Biochemist: How does a nanobody hold a helical surface where greasy side chains sit among hydroxyls, a histidine and charged groups? Our target is a MafI family immunity protein from Actinacidiphila bryophytorum.

Target: MRKMFEFLRRGDRLAARDRVARRLREANELLAPEHGYGAVAVDTYLVHYRLGEAFDCLVEISGDEEPPRFWSLLGDSLADLTAFPALGVPKAGNAEECRRRRHLSEG

Starting nanobody: EVQLVESGGGLVQAGGSLRLSCVASGIDVGTSLIAWYRQPPGNERDWVATINGRVILYADSVKGRFTVSRDNAKNTLYLQMNSLEPEDTATYYCWDYTTDIWGQGTLVTVSS

Co-folded model of the target and the binder:
């Protein structure tokens, strides 16, 4: 029972990892071209599945004009990172900024 | 054929320094995404640092102590390790993202 539960939990974590990596990569592709260095840094974090760092980098390099989908992808990723802290815990300030920006983009 | 060969490992006292080398052939270190990983005894490989073009990223545990550099003429990547602690004891590997090739590793032992 305990072995099976831990096996299933690991499978859920790996699925969340892959979902977050895809969403953050898509969000990175939505960035304006002038974020070249930052976009390469995000891609590099994603290569190593450093998902918390990739998330933080995306929030920190984002501007005022990111499309609503950018914040939707980050918000969905934040939900997975919150549910599975082993994937990487974003900085509290960046998590809060993401929630704020997602709410504003929906309005 | 792509090959990565690490060297420079050894025994060093805490607080000391070492420089590791990763000599590449079959790829160009100047245009490749290449990373340093380390595997402490009995543990999983941990990411240490990556160079990707002009971008250099470090794991939090090594920031300020470790520096990556390269010499394109020698097709070599370096890892300068300062302020070493016993927790830095590991086999250090370089890894090429595109080919998924690992070097054989070089052992670093930090004694107190």
């Amino acid at each position: 029972m305990r072995k099976m539960f831990e096996f299933l939990r690991r499978g859920d974590r790996l699925a969340a990892r892959d979902r977050v990596a895809r969403r953050l990569r898509e969000a990175n592709e939505l960035l304006a071209p002038e974020h070249g260095y930052g976009a390469v840094a995000v891609d590099t974090y994603l290569v190593h599945y450093r998902l918390g760092e990739a998330f933080d980098c995306l929030v920190e390099i984002s501007g005022d004009e990111e499309p609503p989908r950018f914040w939707s992808l980050l918000g969905d990723s934040l939900a997975d990172l919150t549910a599975f802290p082993a994937l990487g815990v974003p900085k509290a300030g960046n998590a809060e900024e993401c929630r704020r920006r997602r709410h504003l983009s929906e309005g | 054929e792509v090959q990565l060969v690490e060297s420079g490992g050894g025994l060093v006292q805490a607080g000391g320094s070492l420089r590791l080398s990763c000599v590449a052939s079959g790829i160009d270190v100047g245009t490749s995404l290449i990373a340093w990983y380390r595997q402490p005894p009995g543990n999983e490989r941990d990411w240490v640092a990556t160079i990707n073009g002009r971008v250099i990223l470090y794991a939090d545990s090594v920031k300020g102590r470790f520096t990556v550099s390269r010499d394109n003429a020698k097709n070599t990547l370096y890892l300068q390790m300062n302020s070493l602690e016993p927790e830095d004891t590991a086999t250090y590997y370089c890894w090429d993202y595109t080919t998924d090739i690992w070097g054989q590793g070089t052992l670093v032992t930090v004694s107190s």

Structural biologist: All structures and binding effects here are computed predictions, not experimental findings. Numbering runs sequentially along each chain, without an antibody scheme. Each round edits the incumbent, the best design so far.

Biochemist: In the binder's CDR2, N52 hydrogen-bonds to target T44. Does N52L favour or disfavour complex formation?

Structural biologist: It is predicted to disfavour it strongly. No reliable pose emerges, perhaps because leucine cannot make that hydrogen bond.

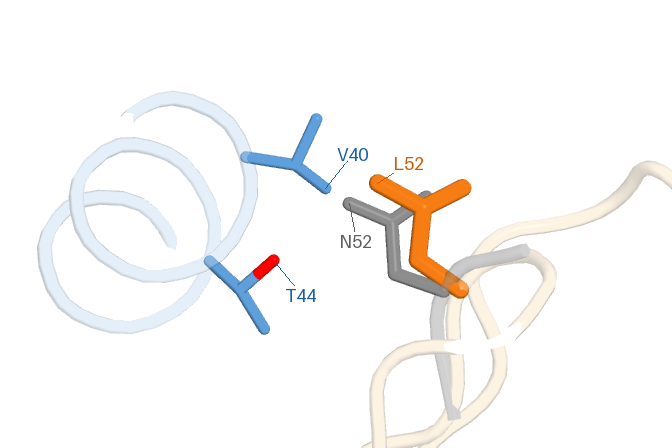
N52L overlaid on the earlier pose, with the old side chain gray, the new one orange and target V40 and T44 blue. Here and below, any dashes link polar atoms that lie close in one sampled model; the text goes by what most predictions agree on, which may be fewer bonds.

Biochemist: True or false: replacing that same T44 partner through N52R makes binding less tight.

Structural biologist: True, far less tight in the prediction, with no dependable pose. Arginine can donate hydrogen bonds, so asparagine's short reach probably matters too.

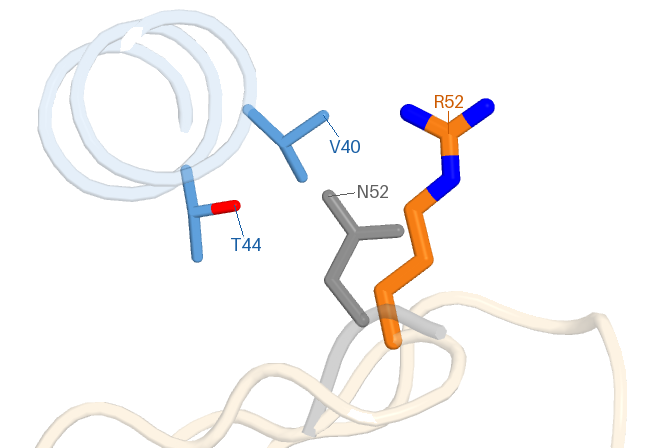
N52R overlaid on the earlier pose, beside target V40 and T44.

Biochemist: Y97 in CDR3 rests against target V47. Would a Y97K variant lose grip?

Structural biologist: No, its predicted grip tightens, and it becomes the incumbent. Lysine still meets V47, so the contacts don't explain the gain. Its charge may suit a surface carrying target D43.

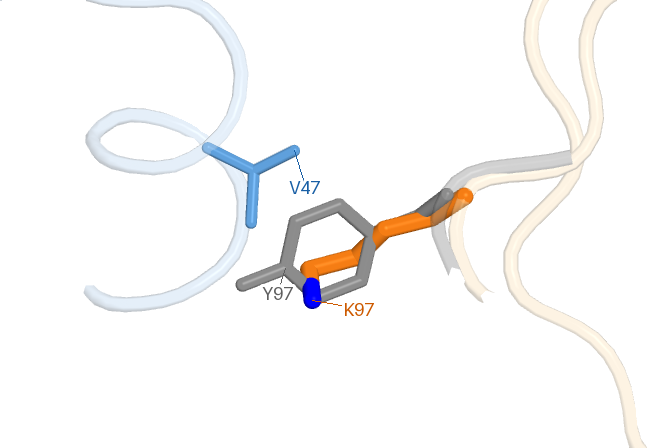
Y97K beside target V47.

Biochemist: R54 in CDR2 grazes target Y37. Following R54G, how does binding compare?

Structural biologist: It is predicted to be better, and the edit is kept. Contact with that tyrosine stays marginal; shedding a long, little-used side chain may help the loop settle.

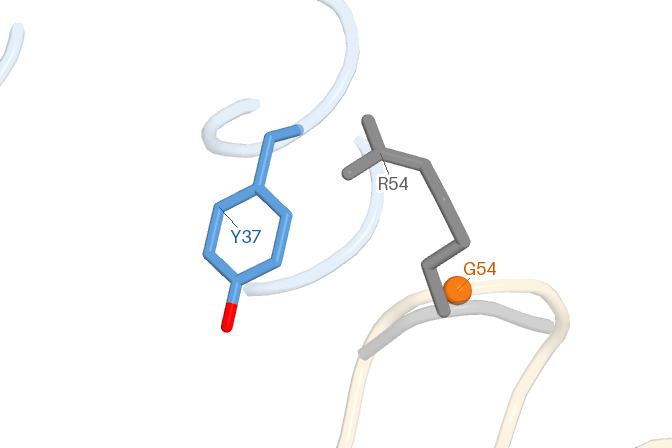
R54G beside target Y37.

Biochemist: L57 in CDR2 lies against target A41, T44 and Y45. Does L57T cost us anything?

Structural biologist: Yes, predicted binding falls. Threonine keeps T44 and Y45 but loses A41. Binder N52 gains a hydrogen bond to target D43, while binder V55 loses target A41 and binder T50 loses its packing against target H48. Threonine seems too short and polar for this patch.

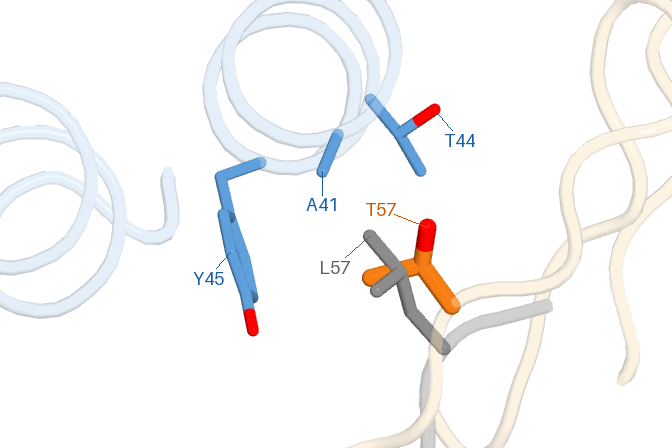
L57T with target A41, T44 and Y45.

Biochemist: V55 in CDR2 nestles among target Y37, V40 and A41. Is complex formation favoured or disfavoured by V55P?

Structural biologist: Heavily disfavoured in the prediction, with the binder's placement uncertain. Proline removes a backbone NH and restricts the chain, which could distort this stretch.

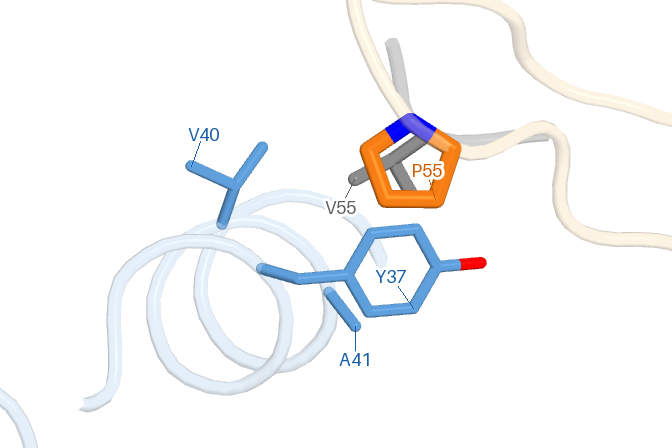
V55P overlaid on the earlier pose, with target Y37, V40 and A41.

Biochemist: Binder G54 and I56 skim target Y37, while binder L57 covers target A41, T44 and Y45, and binder K97 meets target V47. True or false: G54W+I56M+L57Y+K97L binds less tightly than the incumbent.

Structural biologist: True, predicted binding is much weaker, and no trustworthy pose appears. Added bulk may crowd CDR2, but no single edit can be blamed.

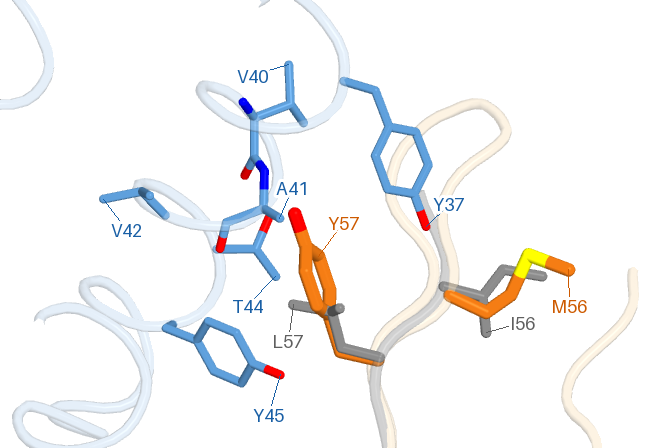
L57Y and I56M overlaid on the earlier pose, near target Y37, A41, T44 and Y45.

Biochemist: L33 in CDR1 touches target V47. Would an L33Y variant lose grip?

Structural biologist: Yes, its modelled grip loosens greatly. Tyrosine keeps V47 and hydrogen-bonds to target H48, but binder N52 loses its bond to target T44. Binder T50 and V55 also lose packing against target H48 and A41, respectively. The larger ring probably nudges CDR2 out of place.

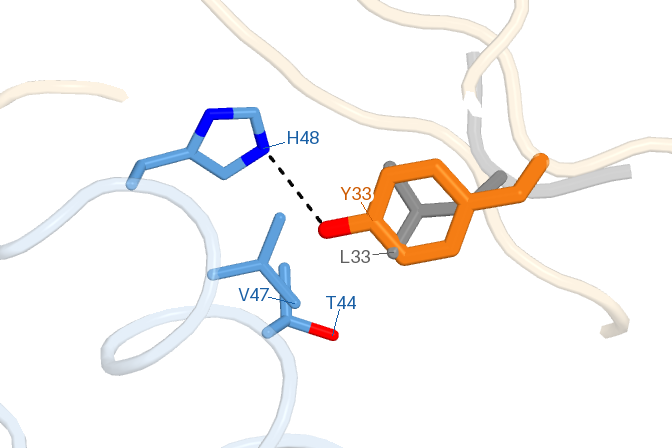
L33Y with target T44, V47 and H48.

Biochemist: Binder A35, in CDR1, brushes target H48, while binder L33, N52 and V55 engage target V47, T44 and the patch around V40, respectively. Following L33M+A35D+N52I+V55Q, how does binding compare?

Structural biologist: It is predicted to be far worse, without a settled pose. Losing asparagine's hydrogen bond or burying an acid could contribute, though the effects can't be separated.

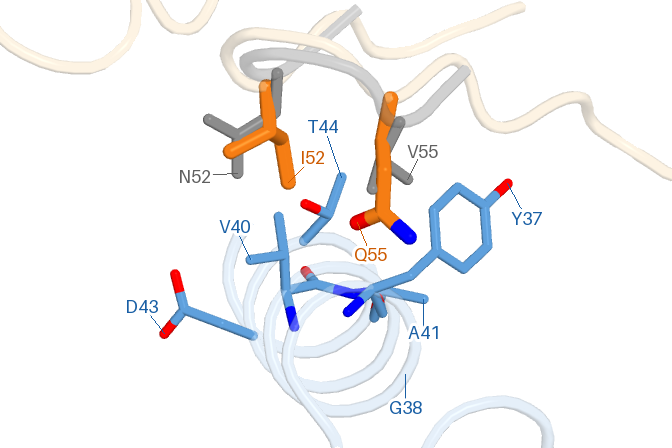
V55Q and N52I overlaid on the earlier pose, near target Y37, V40, A41 and T44.

Biochemist: Binder G54 hardly reaches target Y37. Does G54F cost us any binding?

Structural biologist: Yes, a great deal, by prediction. Phenylalanine does lean on that tyrosine, but the binder's framework W47 loses target Y45. A bulky ring here may tilt the whole binder.

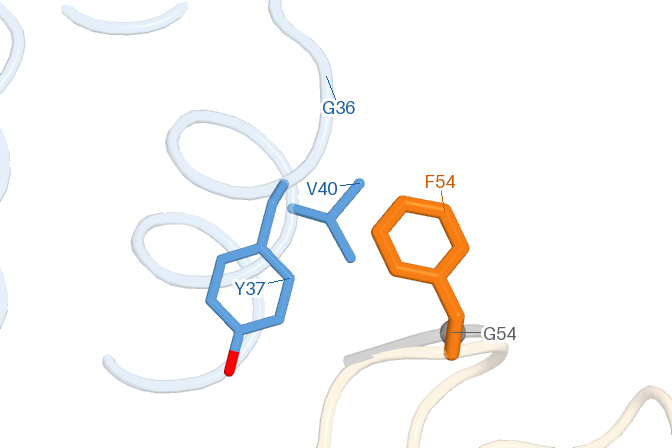
G54F with target G36, Y37 and V40.

Biochemist: T50 in CDR2 sits against target T44 and H48, hydrogen-bonding to the latter. Binder G54 grazes target Y37, and G30 in CDR1 and A59 in CDR2 make no lasting contact. Does G30S+T50S+G54P+A59V favour or disfavour the complex?

Structural biologist: The prediction favours it, and all four edits carry forward. Binder S50 keeps the hydrogen bond without the packing, P54 rests on target Y37, V59 brushes target R50, and S30 has no steady partner. Proline may supply contact without phenylalanine's bulk, but the credit belongs to the set.

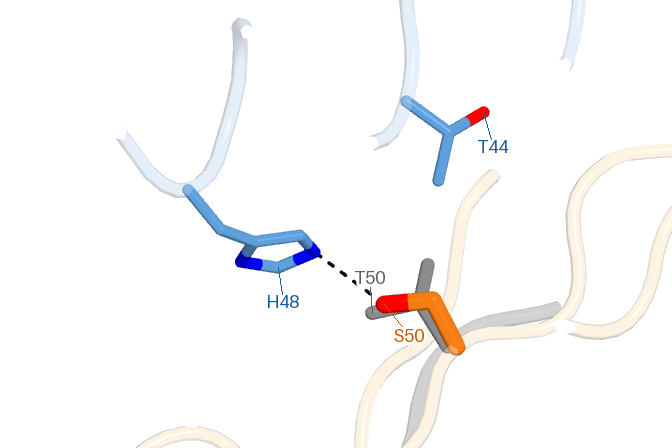
T50S with target T44 and H48.

Biochemist: Binder N52 now touches target V40 as well as bonding to T44. Binder L33, S50 and V55 engage target V47, H48 and the V40 patch, respectively. True or false: L33W+S50G+N52F+V55T binds less tightly.

Structural biologist: True, by a wide predicted margin, and the pose is unresolved. Together, these edits remove hydrogen-bonding side chains at 50 and 52 and add large rings, plausibly spoiling the fit.

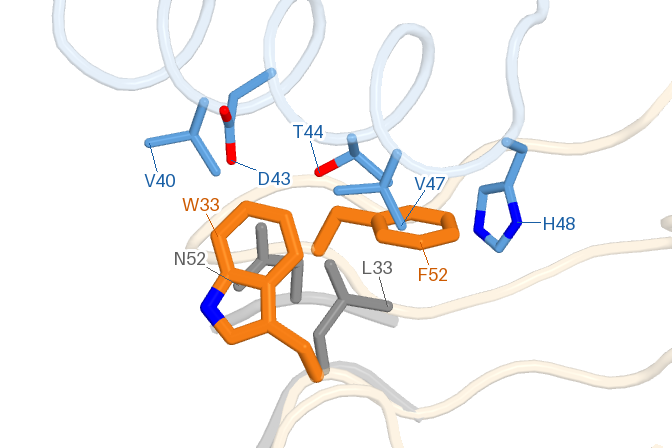
N52F and L33W overlaid on the earlier pose, near target V40, T44, V47 and H48.

Biochemist: W95 in CDR3 covers target V47 and H48. Would a W95Q variant lose grip?

Structural biologist: Yes, its grip is expected to loosen. Glutamine finds no stable contact, although binder K97 now reaches H48. That apparently cannot replace tryptophan's broad surface.

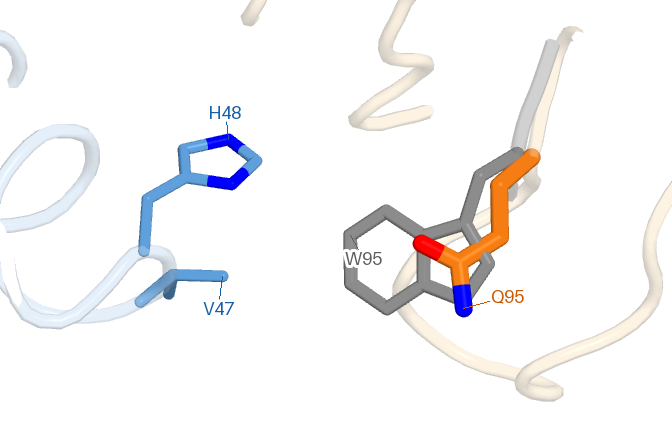
W95Q with target V47 and H48.

Biochemist: Binder L33, S50, P54 and L57 meet target V47, H48, Y37 and the A41, T44 and Y45 patch, respectively. Following L33G+S50A+P54D+L57T, how does binding compare?

Structural biologist: It is computed to be much worse, with no credible pose. L57T was unfavourable alone, and stripping more nonpolar surface and the serine hydroxyl may compound that.

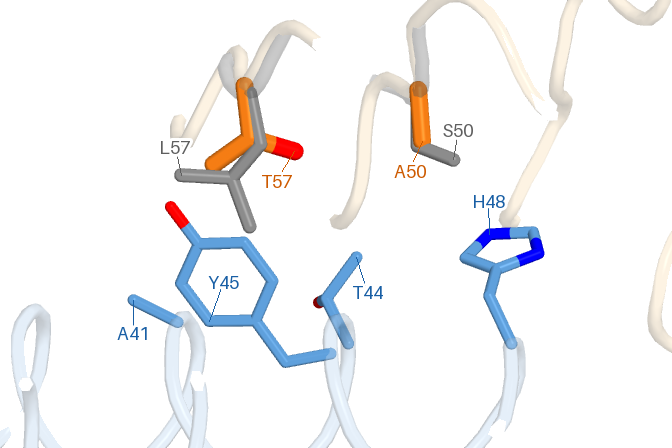
L57T and S50A overlaid on the earlier pose, with target A41, T44, Y45 and H48.

Biochemist: Take binder L33, S50 and L57 again, with those same partners, plus A35 at the edge of target H48. Does L33S+A35G+S50D+L57Q cost us anything?

Structural biologist: Yes, predicted binding drops sharply, and the docking is uncertain. Making both leucine positions polar and putting an acid in the interface may be jointly responsible.

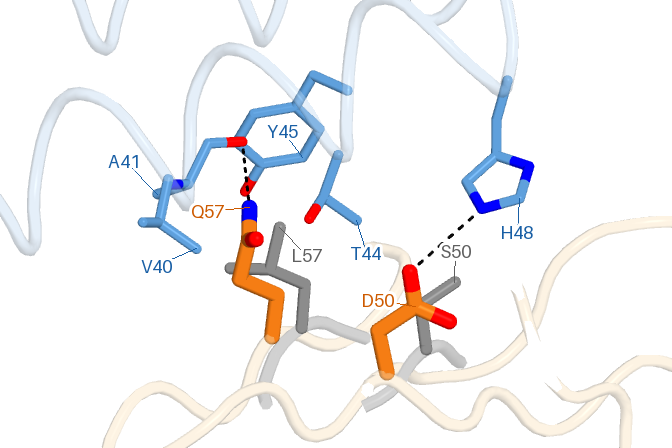
L57Q and S50D with target A41, T44, Y45 and H48.

Biochemist: Binder K97 lies along target V47. Is complex formation favoured or disfavoured by K97R?

Structural biologist: Neither; predicted binding is about the same, so lysine stays. Arginine keeps V47 and forms a salt bridge with target D43, while binder L33 gains target T44. The cost of desolvating and ordering the charges may offset those gains.

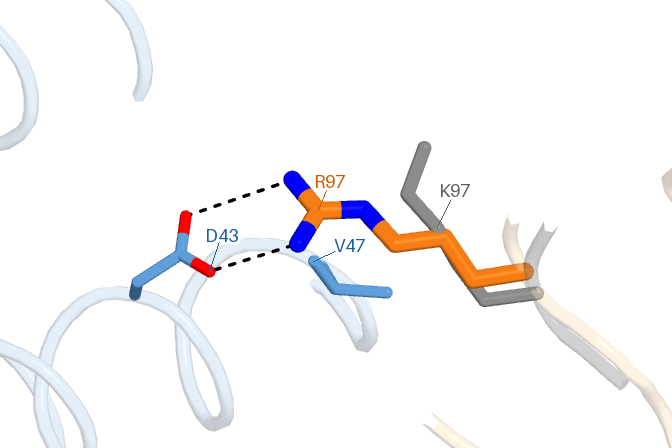
K97R with target D43 and V47.

Biochemist: Binder L57 spans target A41, T44 and Y45. True or false: L57F binds less tightly than the incumbent.

Structural biologist: True, far less tightly as modelled. The ring keeps A41 and T44 but trades Y45 for target V40. Binder N52 loses V40 and binder V55 loses A41, suggesting that phenylalanine displaces its neighbours.

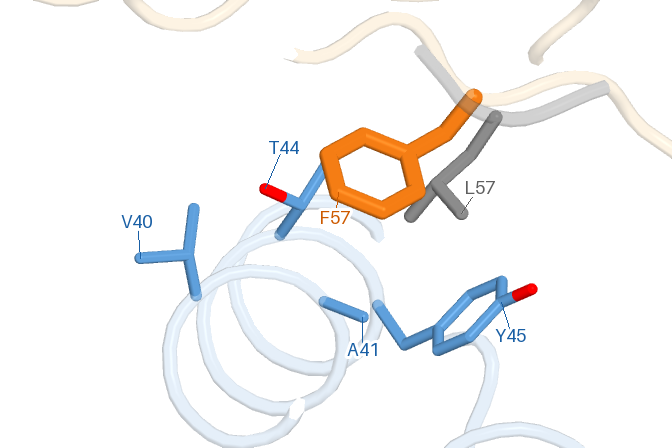
L57F with target V40, A41, T44 and Y45.

Biochemist: Which design comes out best overall?

Structural biologist: The one carrying G30S+T50S+R54P+A59V+Y97K. It is predicted to bind far better than the start, with a confidently modelled interface.

Final nanobody: EVQLVESGGGLVQAGGSLRLSCVASGIDVSTSLIAWYRQPPGNERDWVASINGPVILYVDSVKGRFTVSRDNAKNTLYLQMNSLEPEDTATYYCWDKTTDIWGQGTLVTVSS

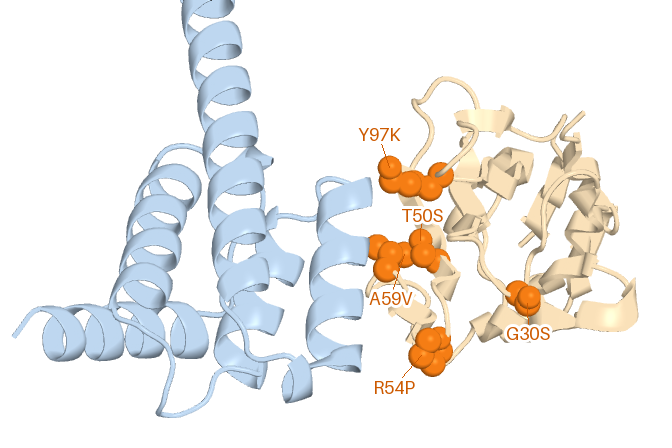
The final complex, with the target pale blue, the binder pale orange and side chains that differ from the start as orange spheres.

Biochemist: So what does this target want from a binder?

Structural biologist: The predictions favour aromatic side chains around target H48: binder W95, plus framework Y37 and W47, which both hydrogen-bond to it but were never edited. They favour short polar partners too, with serine or threonine at binder 50 for target H48 and asparagine at 52 for target T44.

Medium aliphatic residues carry the nonpolar contacts: binder L33 on target V47, V55 on target Y37, V40 and A41, and L57 on target A41, T44 and Y45. Binder 54 appears to prefer compact glycine or proline, and 97 lysine or arginine.

The predictions argue against aromatic rings at binder 33, 54 and 57, proline at 55, replacing N52, and smaller polar residues at 57 or 95. On this surface, a new contact seldom seems to pay when it disturbs those already in place.